Designing a minibinder against SpoIVB peptidase

The target is SpoIVB peptidase from Intestinibacillus sp. NTUH-41-i26.

Target sequence: MASDGEVHTGKAVILSNIDGDETKEYEIEILKLMPDARDGRDMLIRITDAGLLAKTGGIVQGMSGSPILQNGKIVGAVTHVLVNNPAEGYGILISNMLDEVLPNVTENAS

Starting binder, 86 residues: SRGEKIFYKEMEKVRKELEKEIEKLPKKYRKLMRKKLDRMMKKVKKRAKLIDREQPDLSPEERLKIQLRLLNVYHLAFLDLIKKYQ

Predicted complex (target, then binder):
């Protein structure tokens, strides 16, 4: 597992195996960080992967639980899919998964 | 259910593996890390139950796959936390 890293808005990926048995990276963008949320909606994310958008229109329910990576580090996991807007969804931050305050969780990269 | 039993068995497997890693830490950190592990395992169970409630239309196989994927994220995150205390 990668060392401490800063979580920020901007480019990220989801690792998922929704297309067969192989785990693939799908490009996303973290649109907003809400670290004080208590319902597992710490991140608003958007699918930007052109292939996934063309195939499914965005996030599907089977992607729940998929790790979210930024700069090669796991920063969270997908928690919610928006049925009426499948290009967007929510994720939970690692800090809230572990009940830890991670240093340098910021939104200054966007 | 069969999926629920599989998930709880995997949770216990993860707990035992992490307990072994905690025992490798300096003695002064072990109690703290066991407490954090207990809290994390409760959160894992809670999050898994939310998947059951929020996505009731998933097949049992899809639900288990999601729950195990989530467990693995917790597992890897806790290993990284342990490294900070080594």
């Amino acid at each position: 597992m990668a060392s401490d890293g800063e979580v920020h808005t901007g480019k990220a990926v989801i690792l998922s195996n929704i297309d067969g048995d192989e785990t693939k990276e799908y490009e996303i963008e973290i649109l907003k960080l809400m670290p004080d949320a208590r319902d597992g909606r710490d991140m608003l994310i958007r699918i930007t992967d052109a292939g996934l958008l063309a195939k499914t229109g965005g996030i599907v329910q089977g992607m729940s639980g998929s790790p979210i990576l930024q700069n090669g580090k796991i920063v969270g996991a997908v928690t919610h899919v928006l049925v009426n807007n499948p290009a967007e969804g929510y994720g939970i931050l690692i800090s809230n998964m572990l009940d830890e305050v991670l240093p340098n969780v910021t939104e200054n990269a966007s | 259910s069969r999926g629920e039993k599989i998930f709880y068995k995997e949770m216990e497997k993860v707990r035992k593996e992490l307990e072994k890693e905690i025992e490798k830490l300096p003695k002064k950190y072990r109690k703290l890390m066991r407490k954090k592990l207990d809290r994390m395992m409760k959160k894992v169970k809670k999050r898994a139950k939310l998947i059951d409630r929020e996505q009731p239309d998933l097949s049992p196989e899809e639900r288990l796959k999601i729950q195990l994927r989530l467990l693995n994220v917790y597992h890897l995150a806790f290993l990284d936390l342990i490294k900070k205390y080594q």

Every structure and binding outcome here is a computed prediction, with no experimental measurement behind it.

We begin with M to A at position 40, in the binder's second helix: predicted binding is about level with the parent, our best design so far. Methionine rests against target L98, whereas alanine only grazes M97 and L98. That packing seems dispensable here, but removing it gains nothing, so we keep M40.

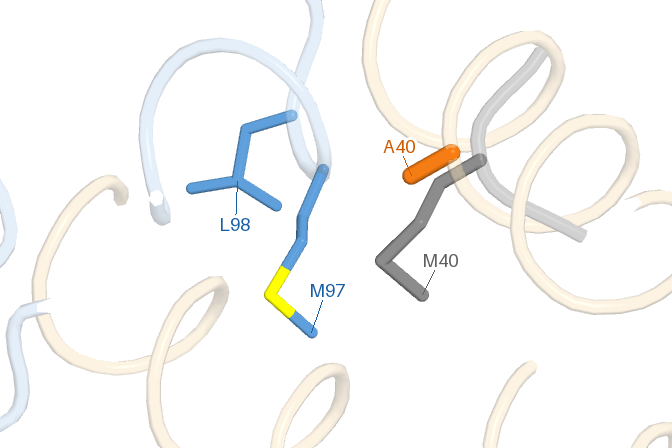
M to A at position 40 near target M97 and L98, with the old side chain gray, the new one orange and target residues blue. These views use one predicted model apiece and draw its polar contacts as dashes; the discussion ignores those that don't recur across predictions.

Next come three replacements in the third helix: I to L at position 66, L to A at 70 and L to I at 76. Together they hinder predicted binding. The original side chains lie against target G62 and S64, G65, and M1 and I74, respectively. The variant cannot be placed reliably, so we cannot tell whether reshaping or shortening these greasy side chains is responsible.

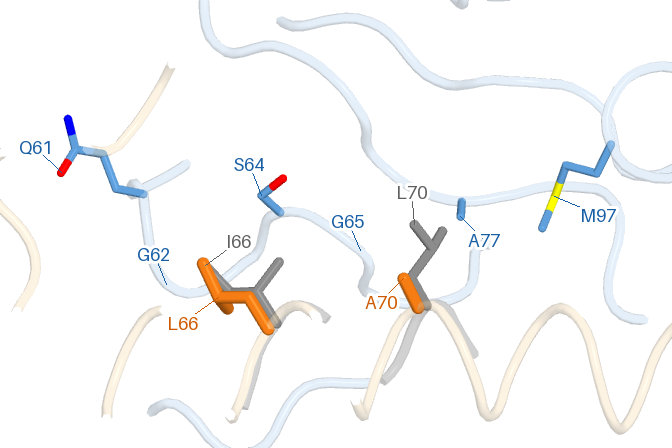
I to L at position 66 and L to A at 70, with target residues including G62, S64 and G65.

If we make R to F at position 69, L to A at 70 and L to K at 76, the binder is expected to bind far worse. In the parent, R69 hydrogen bonds to target N17 and the backbone of G62 and S64, and lies along G65 to P67. Phenylalanine cannot make those bonds, and lysine puts a charge beside target I74. Either could hurt, as could the shorter residue 70, but no dependable model emerges.

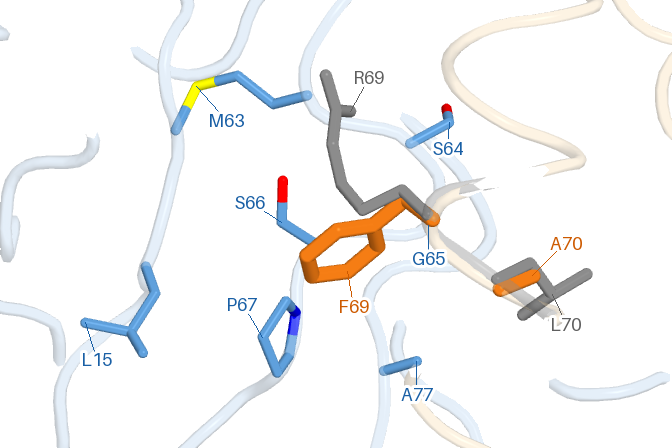
R to F at position 69 and L to A at 70, overlaid on the parent's pose near target M63 to P67.

The variant with only R to D at position 69 shows greatly reduced predicted binding. Its placement is uncertain, but chemistry suggests a reason. Arginine reaches far and donates hydrogen bonds, which suits exposed backbone carbonyls on the target. Aspartate is short and negative, and cannot serve those partners.

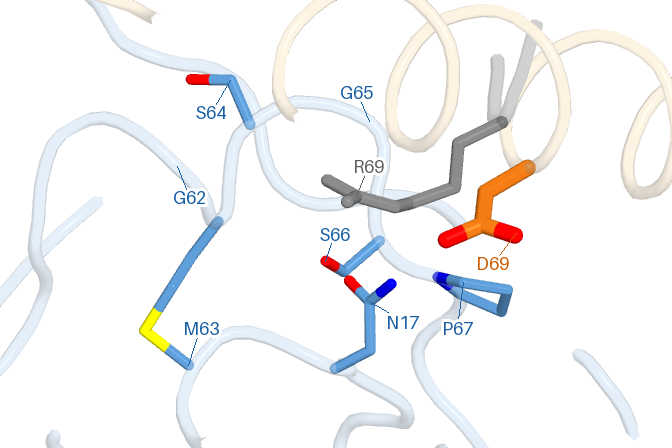
R to D at position 69, with target N17 and G62 to P67.

Introduced into the parent, Y to R at position 74 loosens predicted binding. The tyrosine ring lies against target M97, a natural pairing of aromatic and methionine side chains. A flexible, charged arginine is presumably a poorer partner, although we have no trustworthy structure to check.

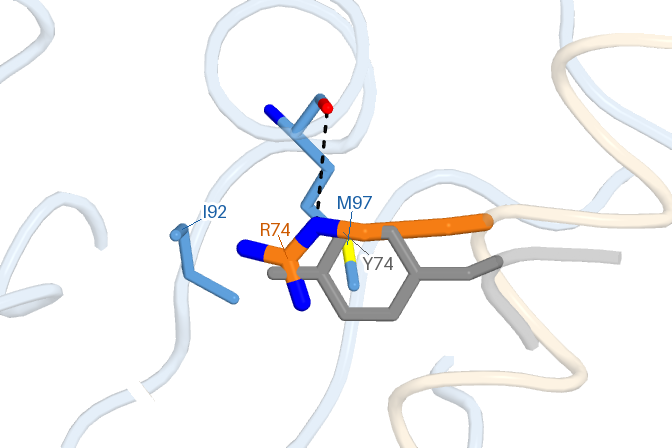
Y to R at position 74, with target I92 and M97.

With K to Q at position 43, Y to F at 74 and D to E at 80, predicted binding deteriorates. The original residues touch target D99, M97 and M1, respectively. The replacements remove a positive charge beside an acid, delete a hydroxyl and lengthen a side chain. With no settled position for the variant, their effects cannot be separated.

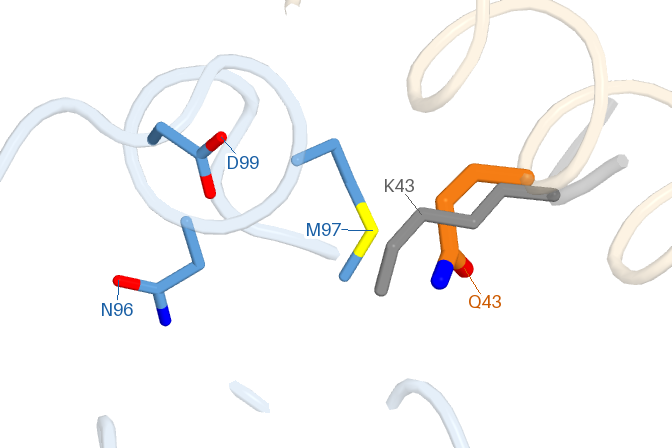
K to Q at position 43, with target N96, M97 and D99.

Now take L to Y at position 81 on the binder: predicted binding goes down. Leucine sits against target L98 and E100. A larger ring with a polar tip may fit this spot poorly, though the model is too uncertain to show a clash.

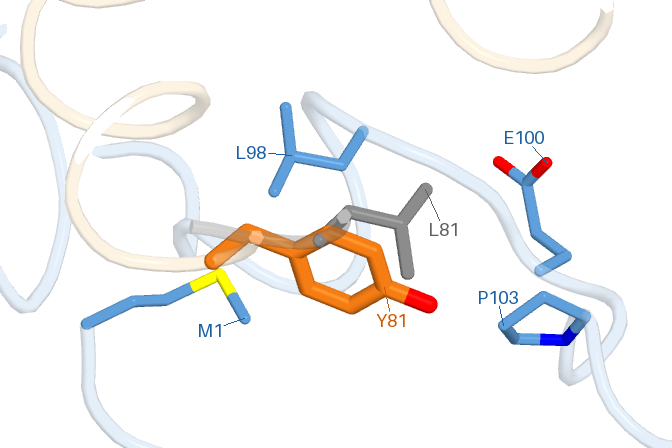
L to Y at position 81, with target M1, L98, E100 and P103.

For this binder, L to Y at position 70 helps predicted binding greatly. Leucine lies only against target G65. Tyrosine keeps that contact, spreads onto S64, A77 and T79 of the target, and hydrogen bonds to the backbone of V78. Glycine leaves room for a broad ring, and the longer side chain apparently reaches a strand that leucine cannot. This variant becomes the parent.

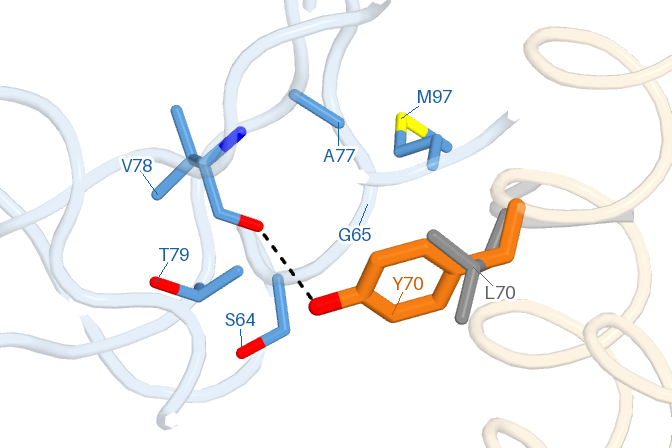
L to Y at position 70, with target S64, G65, A77, V78, T79 and M97.

If we make E to A at position 54, the binder is predicted to bind much worse. In this parent the glutamate only brushes target H80, and alanine has no lasting partner. Elsewhere, binder D80 gains contact with target M1, while binder K36 and R69 lose packing on target E100 and S66. The local contact hardly explains so large a drop, so the effect may be indirect.

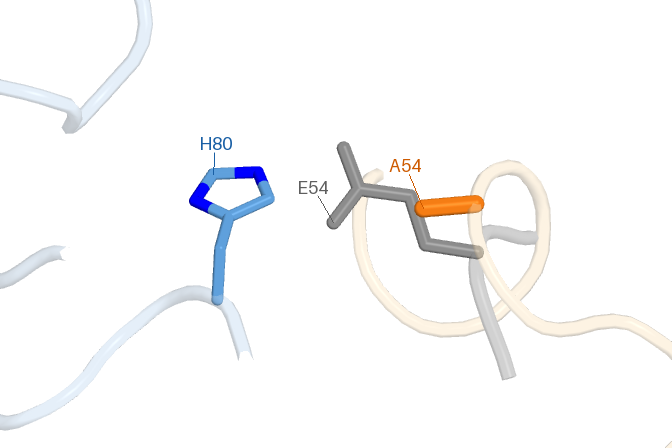
E to A at position 54, with target H80.

The variant combining R to A at position 69, Y to L at 70 and Y to H at 74 shows sharply reduced predicted binding. It gives up the side chains that bond to the backbone of target G62, S64 and V78, and puts a smaller, more polar ring by M97. No reliable complex results, and any of these changes could contribute.

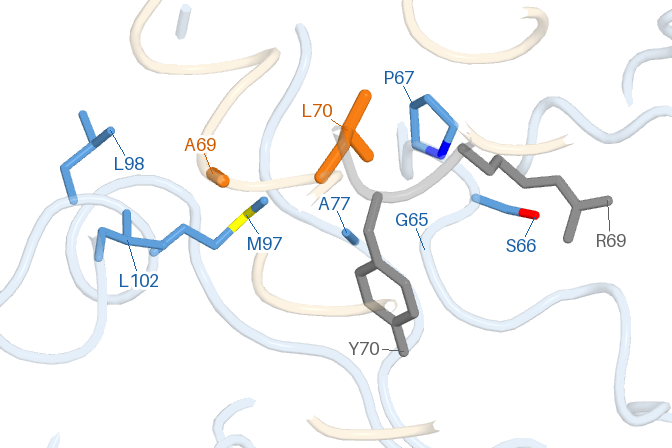
Y to L at position 70 and R to A at 69, with target residues including G65 to P67, A77 and M97.

Built into the parent, R to Y at position 47, L to R at 58 and L to I at 81 loosen predicted binding considerably. Residue 47 touches the target only lightly either way. R58 gains hydrogen bonds to target Q61, but residue 81 leaves target L98 and E100 for M1. The whole binder shifts, gaining some contacts while its Q55 loses a bond to target S64 and its K36 loses packing on E100. New hydrogen bonds need not compensate for a changed fit.

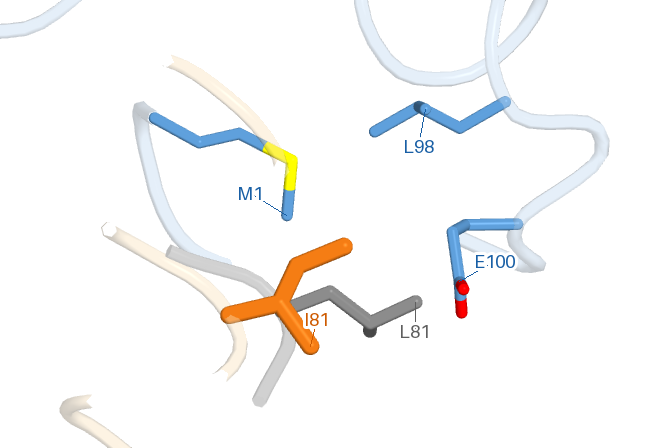
L to I at position 81, with target M1, L98 and E100.

With K to T at position 43, F to R at 78 and K to F at 84, modelled binding deteriorates. R78 trades a faint contact with target L98 for a salt bridge to E100, and F84 extends packing from target P103 to V105. However, threonine loses lysine's contact with target D99, and binder Y70 and L81 lose contact with target A77 and E100. The losses may outweigh the gains, but no single replacement can be blamed.

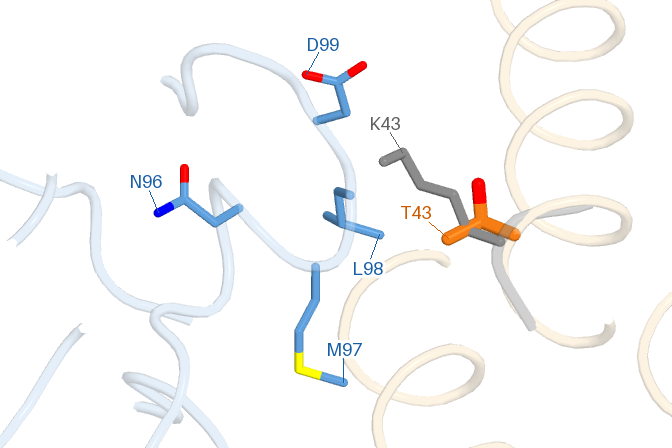
K to T at position 43, with target N96 to D99.

Next is M to I at position 40 on the binder: predicted binding falls steeply. Both residues lie against target L98, yet binder R39 loses its salt bridge to target D99, and binder R69 and Y70 lose packing on target S66 and A77. Since alanine is tolerated in the starting design, the trouble may be isoleucine's branch close to the backbone, which could disturb how the helix sits.

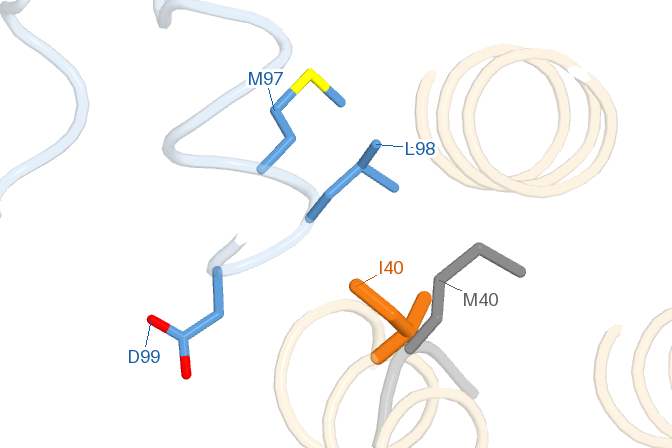
M to I at position 40, with target M97, L98 and D99.

For this binder, K to R at position 9, R to K at 69 and V to S at 73 together help predicted binding. Residue 9 makes no persistent contact either way. K69 keeps the bond to the target's G62 backbone, gives up the one to S64 and adds one to S16. S73 sheds valine's packing on target A77 and M97, stays against P67 and hydrogen bonds to the G65 backbone. Binder K43 also gains a bond to the target's N96 backbone. These polar matches plausibly suit the exposed backbone, though credit belongs to the set. All three carry forward.

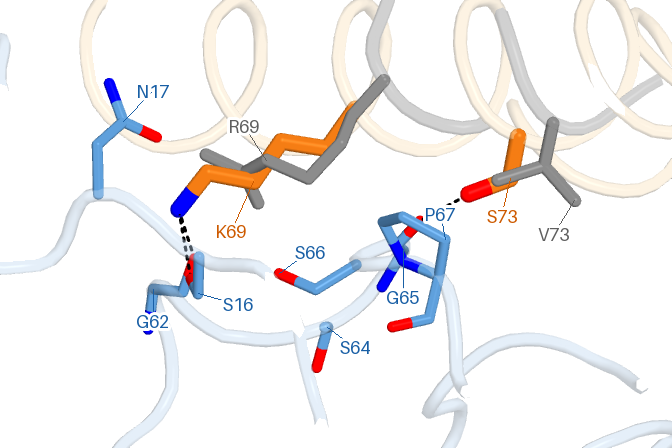
R to K at position 69 and V to S at 73, with target S16, N17, G62 and S64 to P67.

If we make K to Y at position 43, R to I at 47 and L to M at 58, the binder is expected to bind far worse. Binder K43 now has that N96 bond and a salt bridge to target D99, which tyrosine cannot reproduce. Binder R47 only skims the target, and L58 rests on target Q61. Losing the lysine is a plausible cause, but the variant has no dependable structure to confirm it.

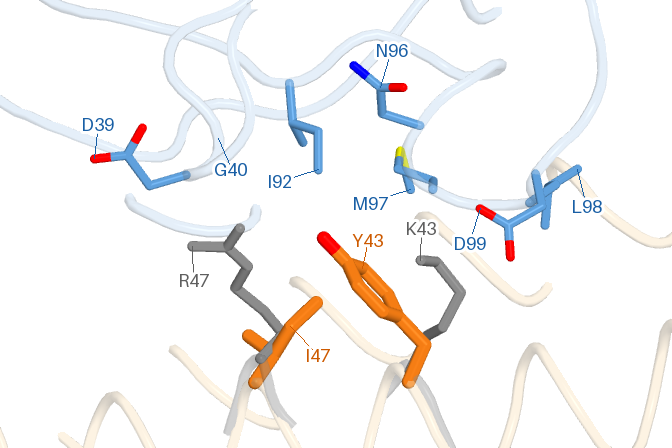
K to Y at position 43 and R to I at 47, overlaid on the parent's pose near target D39, G40, I92 and N96 to D99.

The variant with Y to Q at position 70 shows greatly reduced predicted binding. Glutamine retains contact with target G65 but loses the packing on S64 and the bond to the V78 backbone. Like leucine, it covers little of this site, suggesting that the ring's breadth and reach matter more than polarity alone.

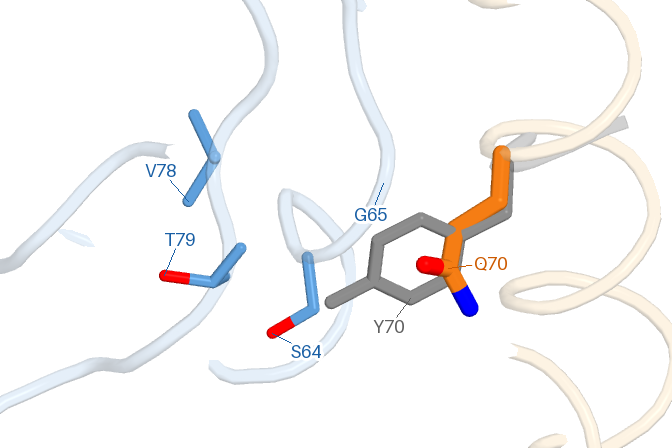
Y to Q at position 70, with target S64, G65, V78 and T79.

Put into the parent, K to R at position 69 loosens predicted binding. Arginine keeps the bond to the target's G62 backbone, exchanges S16 for N17 and adds packing on S66. The contacts do not clearly explain the decline, but this reversal isolates a preference for lysine in the present design.

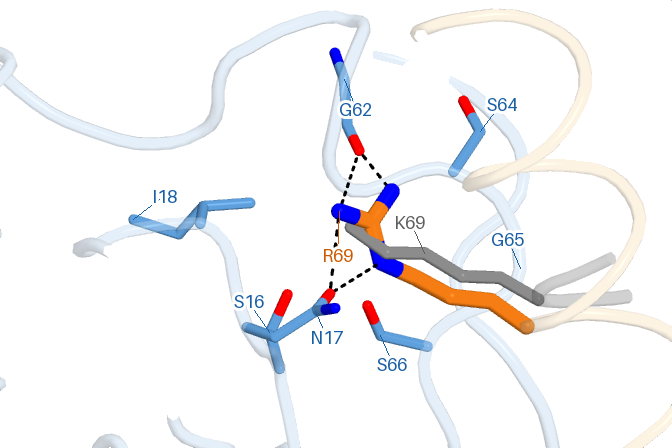
K to R at position 69, with target S16 to I18, G62 and S64 to S66.

With Q to P at position 55, Y to E at 74 and L to F at 81, predicted binding deteriorates sharply. Proline cannot make the glutamine's bond to target S64 and constrains the binder's loop. Glutamate puts a charge by target M97, and phenylalanine adds bulk by L98. Each is a possible liability, and the variant's placement is unresolved.

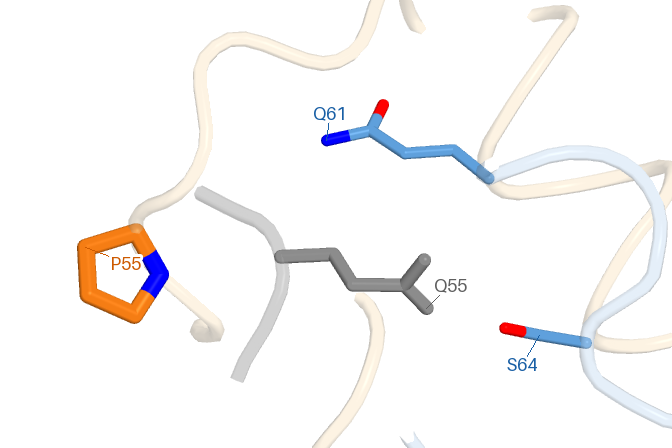
Q to P at position 55, overlaid on the parent's pose near target Q61 and S64.

Now take D to Q at position 80 on the binder: predicted binding goes up. Aspartate only grazes target I74, whereas glutamine lies against K73 and I74 and hydrogen bonds to the I74 backbone. Binder K69 also gains a bond to target N17, and binder A77 meets I74. A longer, neutral side chain that can both donate and accept hydrogen bonds seems well suited to this strand. We keep it.

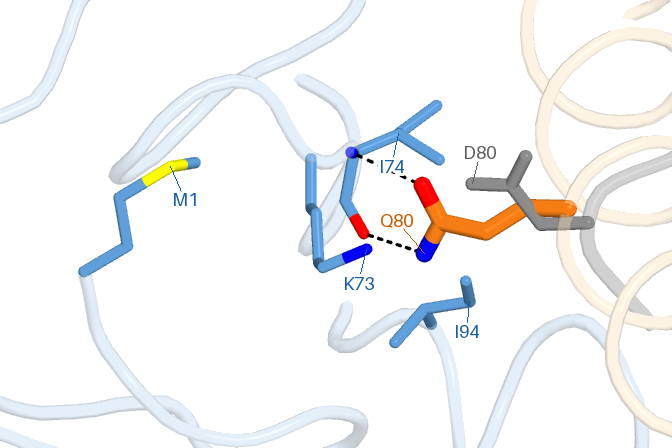
D to Q at position 80, with target M1, K73, I74 and I94.

That gives us the best design of the run, with a confidently modelled interface and much better predicted binding than the start. It carries K to R at position 9, R to K at 69, L to Y at 70, V to S at 73 and D to Q at 80.

Final binder: SRGEKIFYREMEKVRKELEKEIEKLPKKYRKLMRKKLDRMMKKVKKRAKLIDREQPDLSPEERLKIQLKYLNSYHLAFLQLIKKYQ

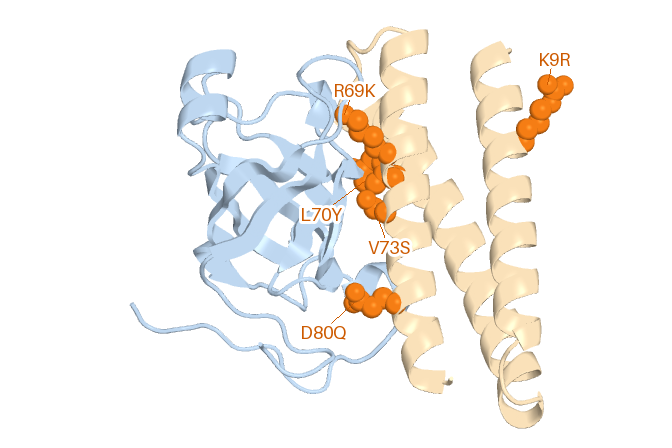
The final complex, with the target pale blue, the binder pale orange and side chains that differ from the start as orange spheres.

So what does this target want? The predictions favor a binder whose third helix meets exposed target backbone with well-placed polar groups. That means lysine at 69 near target G62, a broad tyrosine at 70 over S64, G65 and T79, and glutamine at 80 against I74. Serine at 73 bonds to target G65, though it is never tested alone. Nearby, binder Y74, A77 and L81 cover the hydrophobic patch around target M97 and L98.

The favored design also keeps positive residues at 36, 39 and 43 facing target D99 and E100, glutamate at 54 by H80, and glutamine at 55 by S64. The predictions argue against aspartate at 69, leucine or glutamine at 70, arginine at 74, tyrosine at 81, isoleucine at 40 and alanine at 54, and against assuming that an extra contact makes a better binder.